A nanobody against a DUF5666 domain-containing protein

The starting design is a nanobody that meets its target, a DUF5666 domain-containing protein from Pseudomonadota, mainly through its third binding loop, CDR3. All structures here are computed rather than measured, as is every judgment that a change raises, lowers or preserves binding.

Target sequence: MSNRLTMGVALAMVVGLALHTSAGFGQNVIEGTVAGTKLTRCTFKPGGCEGTLILETQGEGKIARITINVPLGTPIKKGDEDVYLPTLNGKAVSIVHITERGEKIAKSIEVRTVKP

Starting nanobody, numbered sequentially rather than by an antibody scheme: QVQLQESGGGLVQAGGSLRLSCAASGRTFDIDFIGWFRQAPGKEREFVATIDWSSGSTYYTDSVKGRFTISRDNAKNTVYLQMNSLKPDDTAVYYCAALNGPPGYILKAMFYQYWGQGTQVTVSS

The predicted pose of the binder on its target:
């Protein structure tokens, strides 16, 4: 059996090794352009704004608008940089989300570079 | 998608007046606040005034109270900033900005989602 380790090793989980790359059960990835955001509450730390966003997606030649809830703590990244929910208007994004009680809930949001 | 277009900036002598306009278009029915920030050379963008679109309630930074008046024209989707008794310290680029969110976040530029291009106001002594 493992011995008692008294090291503060658990403290080191730095640094942005937060994994927003793993999709779990019930998670889907959707891409689109943010057509609007609504801010409901913020704290003064990165990832500290919650609210909703409206994502415009295009499938089968049709544009759909999808409302996604963004809870506090949702990682929102532009490359390695943490950004705030209100900065997303007009941006192309990739969103990992789940559906809970018929509502889409973001688990992570990545701002995409422009692609042809 | 909300577009904001400012107008009315220019050069004016100290003690004079200017009226800035901000025309909003697009999906404006979701906007809770439209207001003004300004940025002087070498400084960060600072809050000036904002108006609650639905209620008409107004909010001002202390240095402009009594001199500036923010108002709205719902028929034109336009917000105005009447600036009286202008001082050289009022020299800045003035930006119209819109916030979809609660009033607790009206003072910080980082929470406003939509921005105009800015209009220069220069107050000569």
């Amino acid at each position: 059996m493992s011995n008692r380790l008294t090291m503060g090793v658990a403290l080191a989980m730095v640094v942005g090794l937060a994994l927003h790359t793993s999709a779990g059960f019930g998670q889907n990835v959707i891409e689109g352009t943010v057509a609007g955001t609504k801010l409901t509450r913020c704290t003064f730390k990165p990832g500290g704004c919650e609210g909703t966003l409206i994502l415009e997606t295009q499938g089968e030649g049709k544009i759909a608008r999808i409302t996604i809830n963004v809870p506090l703590g949702t990682p929102i990244k532009k490359g390695d940089e943490d950004v705030y929910l209100p900065t997303l208007n007009g941006k192309a994004v990739s969103i990992v989300h789940i559906t809970e009680r018929g509502e889409k809930i973001a688990k992570s949001i990545e701002v995409r570079t422009v692609k042809p | 998608q909300v577009q904001l277009q400012e107008s009315g900036g220019g050069l004016v002598q100290a003690g004079g007046s200017l009226r800035l306009s901000c025309a909003a278009s697009g999906r404006t029915f979701d906007i809770d606040f439209i207001g003004w920030f300004r940025q002087a050379p070498g400084k960060e963008r600072e809050f000036v005034a904002t108006i609650d679109w639905s209620s008409g309630s107004t909010y001002y930074t202390d240095s402009v109270k009594g001199r500036f008046t923010i108002s709205r024209d719902n028929a034109k989707n336009t917000v105005y900033l009447q600036m009286n008794s202008l001082k050289p310290d009022d020299t800045a680029v003035y930006y119209c900005a819109a916030l979809n969110g609660p009033p607790g976040y009206i003072l910080k530029a980082m929470f406003y989602q939509y921005w105009g291009q800015g209009t220069q106001v220069t107050v000569s002594s």

The binder's Asn100 hydrogen-bonds to the backbone of a target strand at Thr37 and Leu39, while its Gln113 also bonds to Thr37. Binder residues Pro102, Tyr105 and Phe111 cover the stretch from Leu39 to Phe44, and Met110 and Tyr114 rest against the target's Tyr84 and Asn89, respectively. This design serves as the current lead until a mutant outranks it.

Lysine 108 to histidine: no appreciable change in predicted binding. The lysine has no lasting contact, whereas the histidine leans on the target's Phe44. The binder's Pro102 gains contact with target Leu39 as Tyr105 loses it, and Gln113 adds a bond to the Thr37 backbone. These shifts bring no net advantage, and the substitution is set aside.

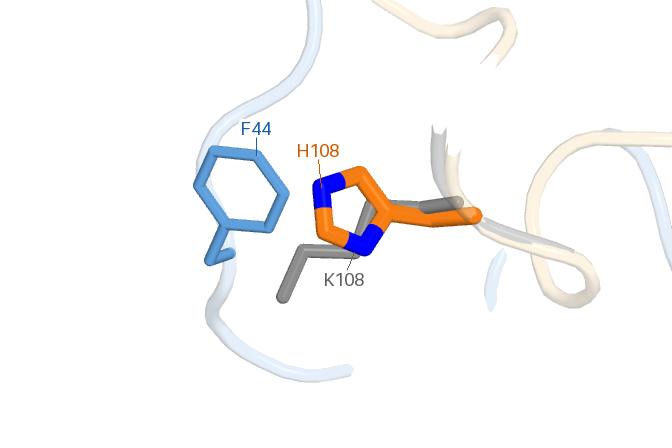
Lysine 108 to histidine beside Phe44, with the old side chain gray, the new one orange and the target blue. Dashes in these pictures mark polar contacts in a single prediction; the description keeps to bonds found in a majority of the models.

The binder is altered by asparagine 100 to tyrosine, and its predicted grip loosens. The small amide bonds to the target's Thr37 backbone and lies against Lys38. The mutant cannot be placed reliably, which suggests that an aromatic ring is a poor replacement so close to the strand.

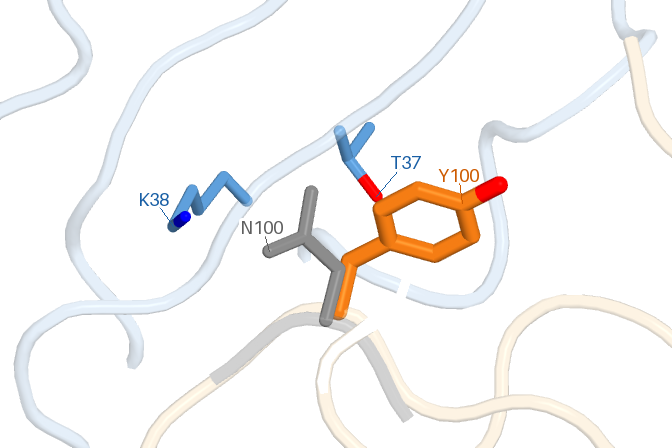
Asparagine 100 to tyrosine, with target Thr37 and Lys38.

Combining arginine 27 to threonine, aspartate 32 to tyrosine and leucine 99 to isoleucine is predicted to reduce affinity. In the current lead, Arg27 sits near the like-charged Arg65 of the target, while Asp32 and Leu99 graze its Lys38 and Leu39. Removing a repulsion might be expected to help, but the mutant's position is uncertain and the three effects cannot be separated.

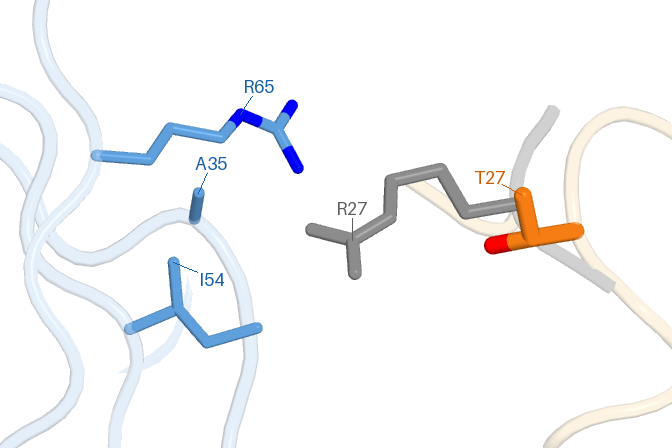
Arginine 27 to threonine, with target Ala35, Ile54 and Arg65.

Taken alone, phenylalanine 111 to tryptophan may well bind less tightly than the current lead, by prediction. The phenylalanine nestles among the target's Leu39, Cys42, Phe44 and Cys49. No dependable complex emerges with the larger ring, which may be hard to accommodate with the loop as it stands.

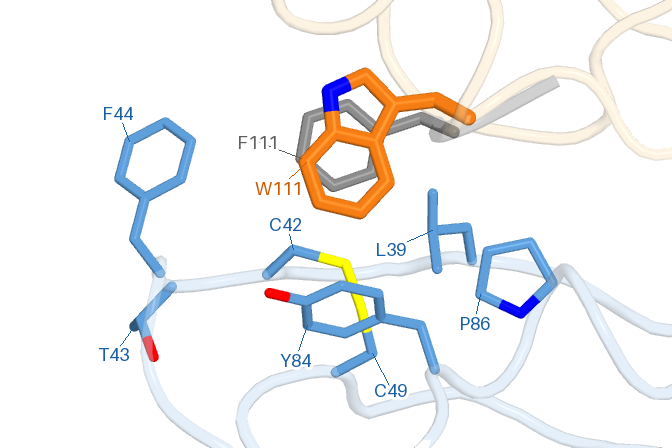
Phenylalanine 111 to tryptophan, with target residues including Leu39, Cys42, Phe44 and Cys49.

Glycine 101 to methionine, methionine 110 to valine and tyrosine 114 to leucine: a worse binder, as modelled. The original residues skim the target's Leu39, touch Tyr84 and rest on Asn89, respectively. The mutant finds no settled position, and no single substitution can be blamed.

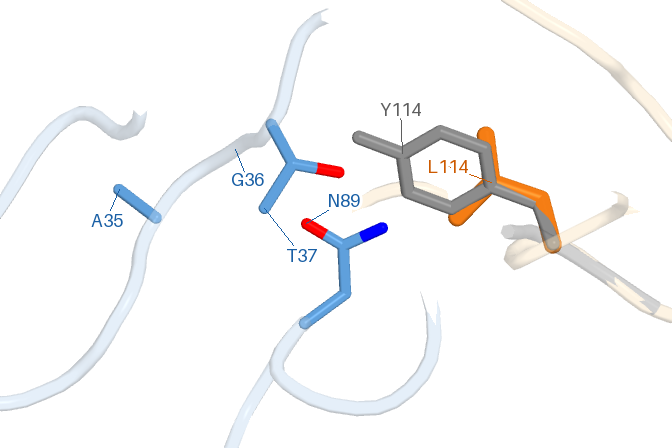
Tyrosine 114 to leucine, laid onto the earlier design's pose, with target Ala35 to Thr37 and Asn89.

With tyrosine 114 to phenylalanine, the computed grip slackens. Only a hydroxyl is removed from the ring beside the target's Asn89, yet the binding position becomes doubtful. That polar group may matter, although the current lead shows no hydrogen bond from it.

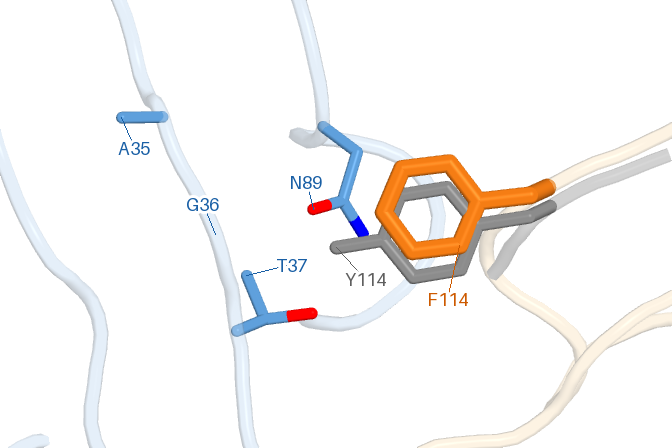
Tyrosine 114 to phenylalanine, with target Ala35 to Thr37 and Asn89.

Tyrosine 105 to leucine is predicted to enhance affinity greatly. The tyrosine lies along the target's Leu39, Arg41 and Cys42 and bonds to the Cys42 backbone; leucine keeps only the nonpolar contacts with Leu39 and Cys42. The binder's Pro102 gains contact with Leu39 as Phe111 loses it, and Gln113 adds a bond to the target's Thr37 backbone. Both gains also appeared in the first mutant without benefit, so a likelier explanation is that a compact aliphatic side chain fits this patch better. This mutant becomes the current lead.

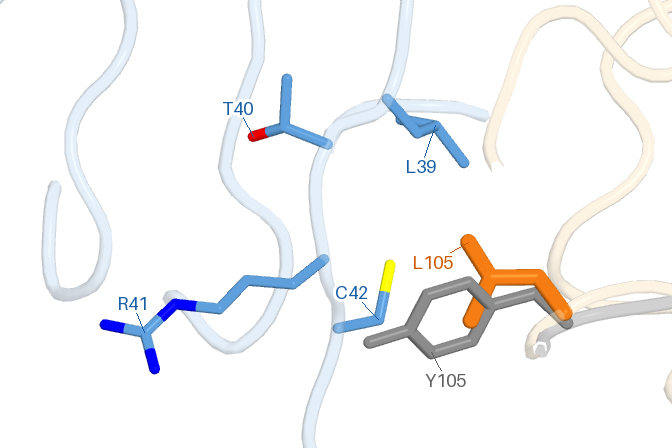
Tyrosine 105 to leucine, with target Leu39, Thr40, Arg41 and Cys42.

Made on this new background, lysine 108 to histidine is expected to bind more tightly than the current lead. The lysine now reaches the target's Phe44, and histidine does the same, so the contacts do not explain the gain. A ring may suit the aromatic partner better once Leu105 is present. His108 is carried forward.

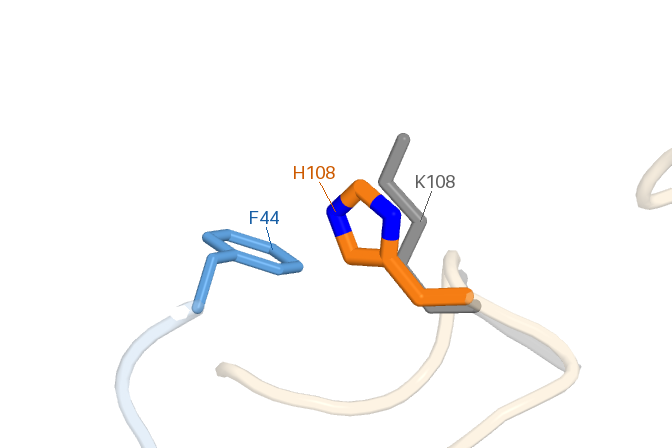
Lysine 108 to histidine, with target Phe44.

Phenylalanine 33 to tyrosine, leucine 107 to glycine and histidine 108 to arginine: a weaker predicted binder. Positions 33 and 107 have no persistent target contact before or after, and arginine still meets the target's Phe44. The contacts leave the loss unexplained, though glycine could make the loop more mobile.

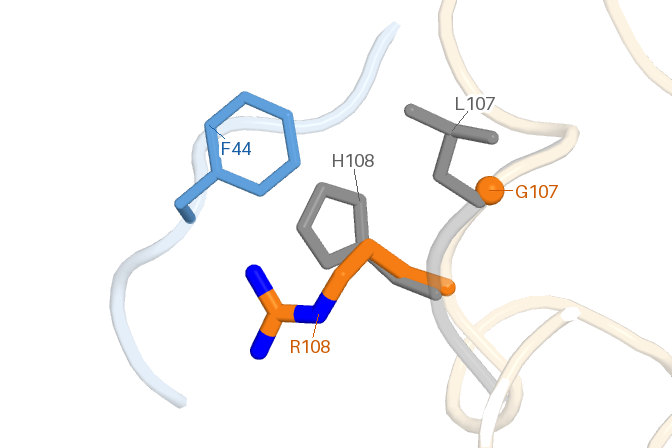
Histidine 108 to arginine and leucine 107 to glycine, with target Phe44.

Changing glutamine 113 to histidine loosens the modelled hold. Histidine preserves the hydrogen bonds to the target's Thr37 and the contact with Pro86. It also presses against Thr37 and Leu39, and the binder's Gln1 gains a bond to the target's Ala35 backbone. However, the glutamine's contact with target Asn89 disappears, so the flexible amide may be better at spanning this site.

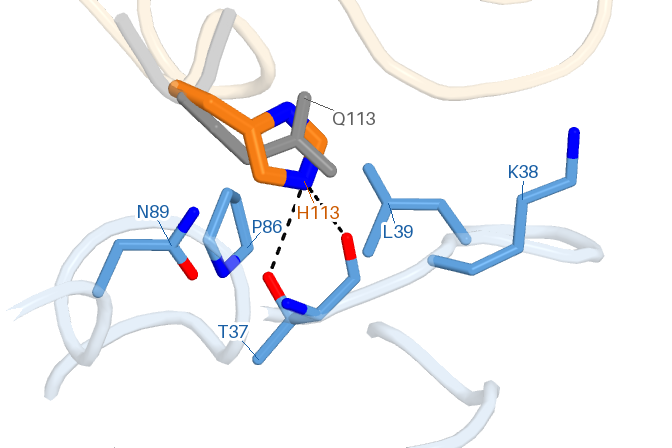
Glutamine 113 to histidine, with target Thr37 to Leu39, Pro86 and Asn89.

Together, asparagine 100 to methionine, leucine 105 to glycine and methionine 110 to phenylalanine sharply reduce predicted affinity. They remove the amide that bonds to the target's Thr37, strip away the side chain covering Leu39 and Cys42, and put a rigid ring where methionine meets Phe44 and Tyr84. Any of these could explain why no convincing complex forms in the model.

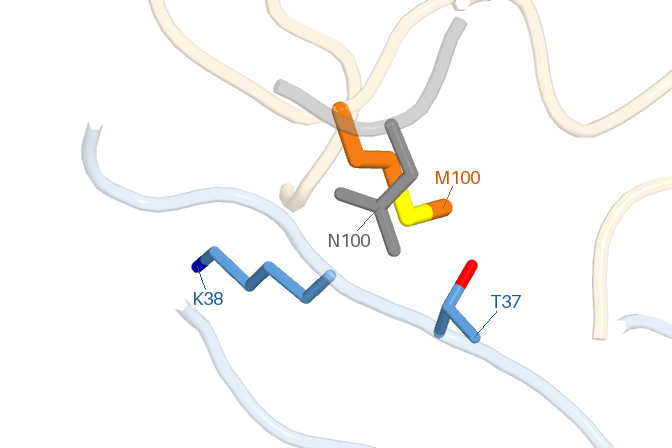
Asparagine 100 to methionine, with target Thr37 and Lys38.

A mutant bearing asparagine 100 to methionine, glycine 101 to phenylalanine and phenylalanine 111 to methionine is expected to bind far less tightly than the current lead. It again loses the amide, adds bulk near the target's Leu39, and gives up the ring that meets Cys42, Phe44 and Cys49. Its placement is unreliable, and the cause cannot be narrowed down.

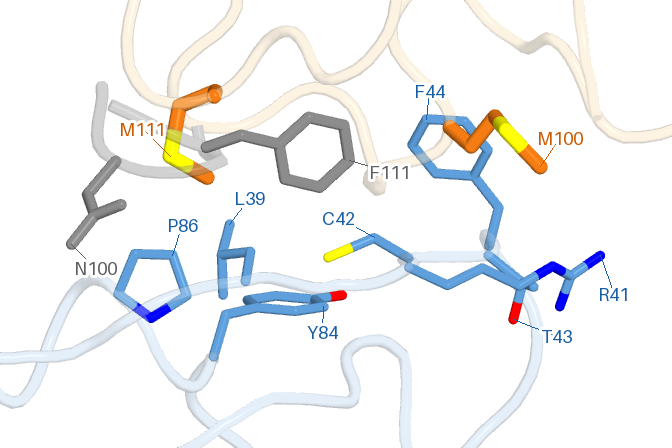
Phenylalanine 111 and asparagine 100, each to methionine, with target residues including Leu39, Cys42 and Phe44.

Tyrosine 114 to tryptophan: a poorer binder by computation. In the current lead, the tyrosine both touches the target's Asn89 and hydrogen-bonds to it; tryptophan keeps the touch but loses the bond. The binder's Gln113 also trades its contact with Asn89 for one with Leu39. Together with the phenylalanine mutant, this points to a role for the hydroxyl.

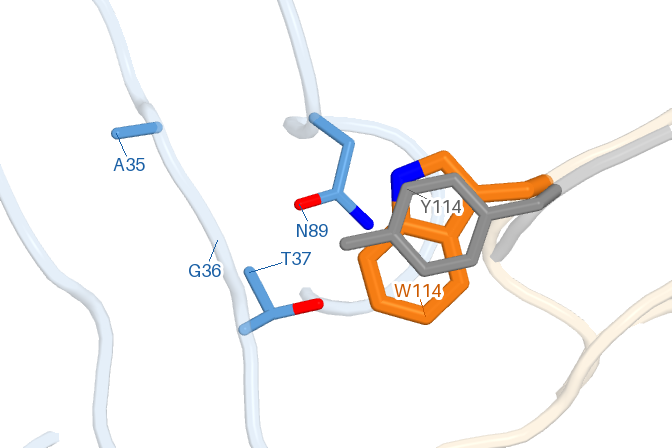
Tyrosine 114 to tryptophan, with target Ala35 to Thr37 and Asn89.

The binder is altered by glycine 101 to tyrosine, and its predicted grip is greatly weakened. Glycine only brushes the target's Leu39, yet the mutant cannot be positioned with confidence. There may be no room for a side chain here, or the loop may need a backbone shape that glycine readily adopts.

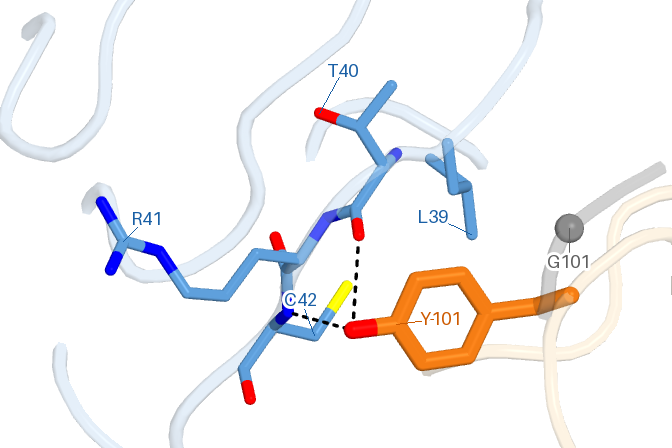
Glycine 101 to tyrosine, with target Leu39 to Cys42.

The combination of glycine 101 to aspartate, glutamine 113 to methionine and tyrosine 114 to isoleucine lowers computed affinity steeply. It introduces a charge near the target's nonpolar Leu39 and removes side chains that bond to Thr37 and Asn89. Each is a plausible cost, but no trustworthy structure is available to distinguish them.

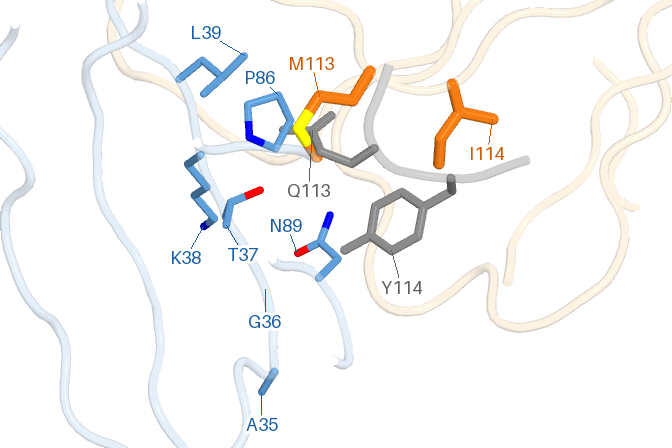
Glutamine 113 to methionine and tyrosine 114 to isoleucine, with target residues including Thr37, Pro86 and Asn89.

With asparagine 100 to methionine, methionine 110 to phenylalanine and tyrosine 114 to leucine, binding is predicted to be much weaker than in the current lead. The polar groups facing the target's Thr37 and Asn89 are gone, and the residue against Phe44 and Tyr84 is bulkier. The mutant's position is unresolved, consistent with greasy side chains being poor substitutes for hydrogen bonds.

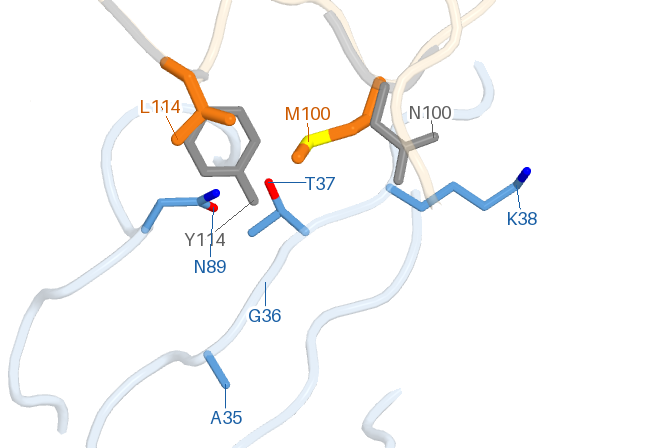
Asparagine 100 to methionine and tyrosine 114 to leucine, laid onto the earlier design's pose, with target Ala35 to Lys38 and Asn89.

Phenylalanine 29 to serine, methionine 110 to isoleucine and phenylalanine 111 to tryptophan: a better predicted binder. Position 29 has no stable target contact in either form. Isoleucine keeps the methionine's contact with target Tyr84 but leaves Phe44, while tryptophan retains Cys42, Phe44 and Cys49 and extends to Thr43 and Tyr84. Tryptophan alone fared worse in the starting design, so the changes at 105, 108 or 110 may help to accommodate it. The credit belongs to the set, and all three substitutions enter the current lead.

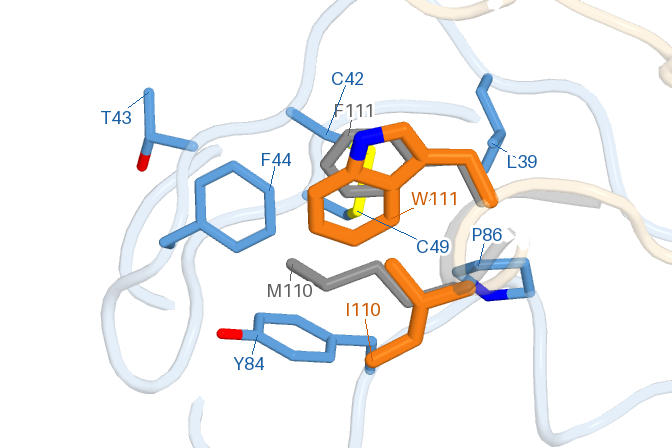
Phenylalanine 111 to tryptophan and methionine 110 to isoleucine, with target residues including Cys42, Thr43, Phe44, Cys49 and Tyr84.

After leucine 99 to aspartate, the modelled grip is far looser. Leucine makes only glancing contact with the target's Leu39, but the mutant has no well-defined position on the target. A charge may be costly beside that nonpolar residue, or leucine may support the base of the loop. The substitution is not kept.

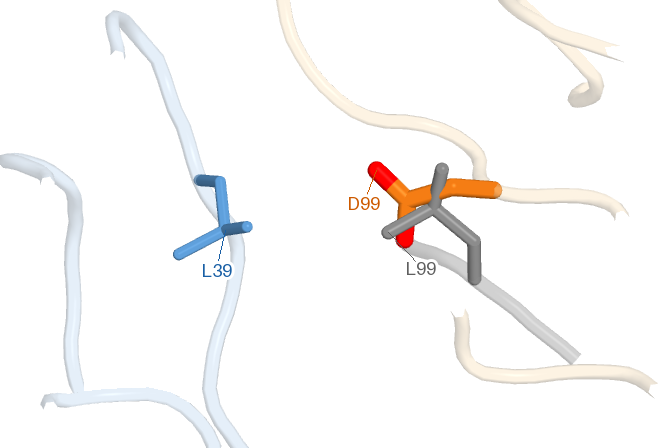
Leucine 99 to aspartate, with target Leu39.

The best design overall carries Ser29, Leu105, His108, Ile110 and Trp111. It is predicted to bind far better than the starting nanobody, and its interface is modelled with confidence.

Final sequence: QVQLQESGGGLVQAGGSLRLSCAASGRTSDIDFIGWFRQAPGKEREFVATIDWSSGSTYYTDSVKGRFTISRDNAKNTVYLQMNSLKPDDTAVYYCAALNGPPGLILHAIWYQYWGQGTQVTVSS

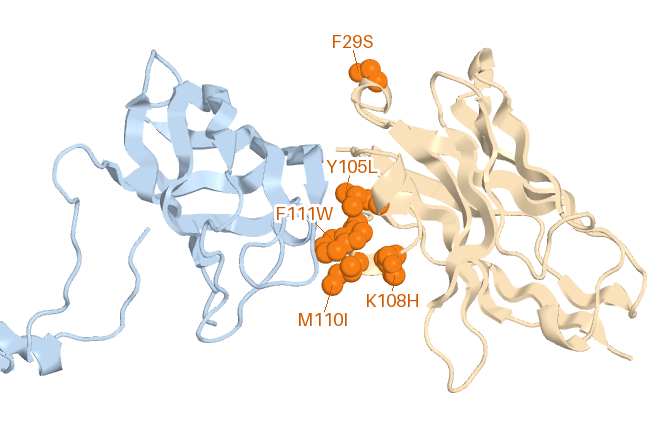
The whole final complex, with the target pale blue, the binder pale orange and side chains that differ from the start as orange spheres.

Against this target, the predictions favor a CDR3 that joins polar recognition of a strand to close-fitting nonpolar contacts. The binder's amides, Asn100 and Gln113, bond to the target's Thr37 to Leu39 segment, and Tyr114 offers its hydroxyl to Asn89. In the final model, the binder's Asp32 also forms a salt bridge with target Lys38, although that pairing is never tested alone.

For the target's Leu39 and Cys42, the predictions prefer a compact leucine to tyrosine at binder position 105, with Pro102 alongside. The surface around the target's Phe44, Cys49 and Tyr84 takes an aromatic ring at 111, flanked by His108 and Ile110. The histidine and tryptophan depend on their surroundings, since neither helps alone in the starting design. The predictions discourage a large side chain at 100 or 101, an acidic one at 99, histidine at 113, and the loss of tyrosine at 114.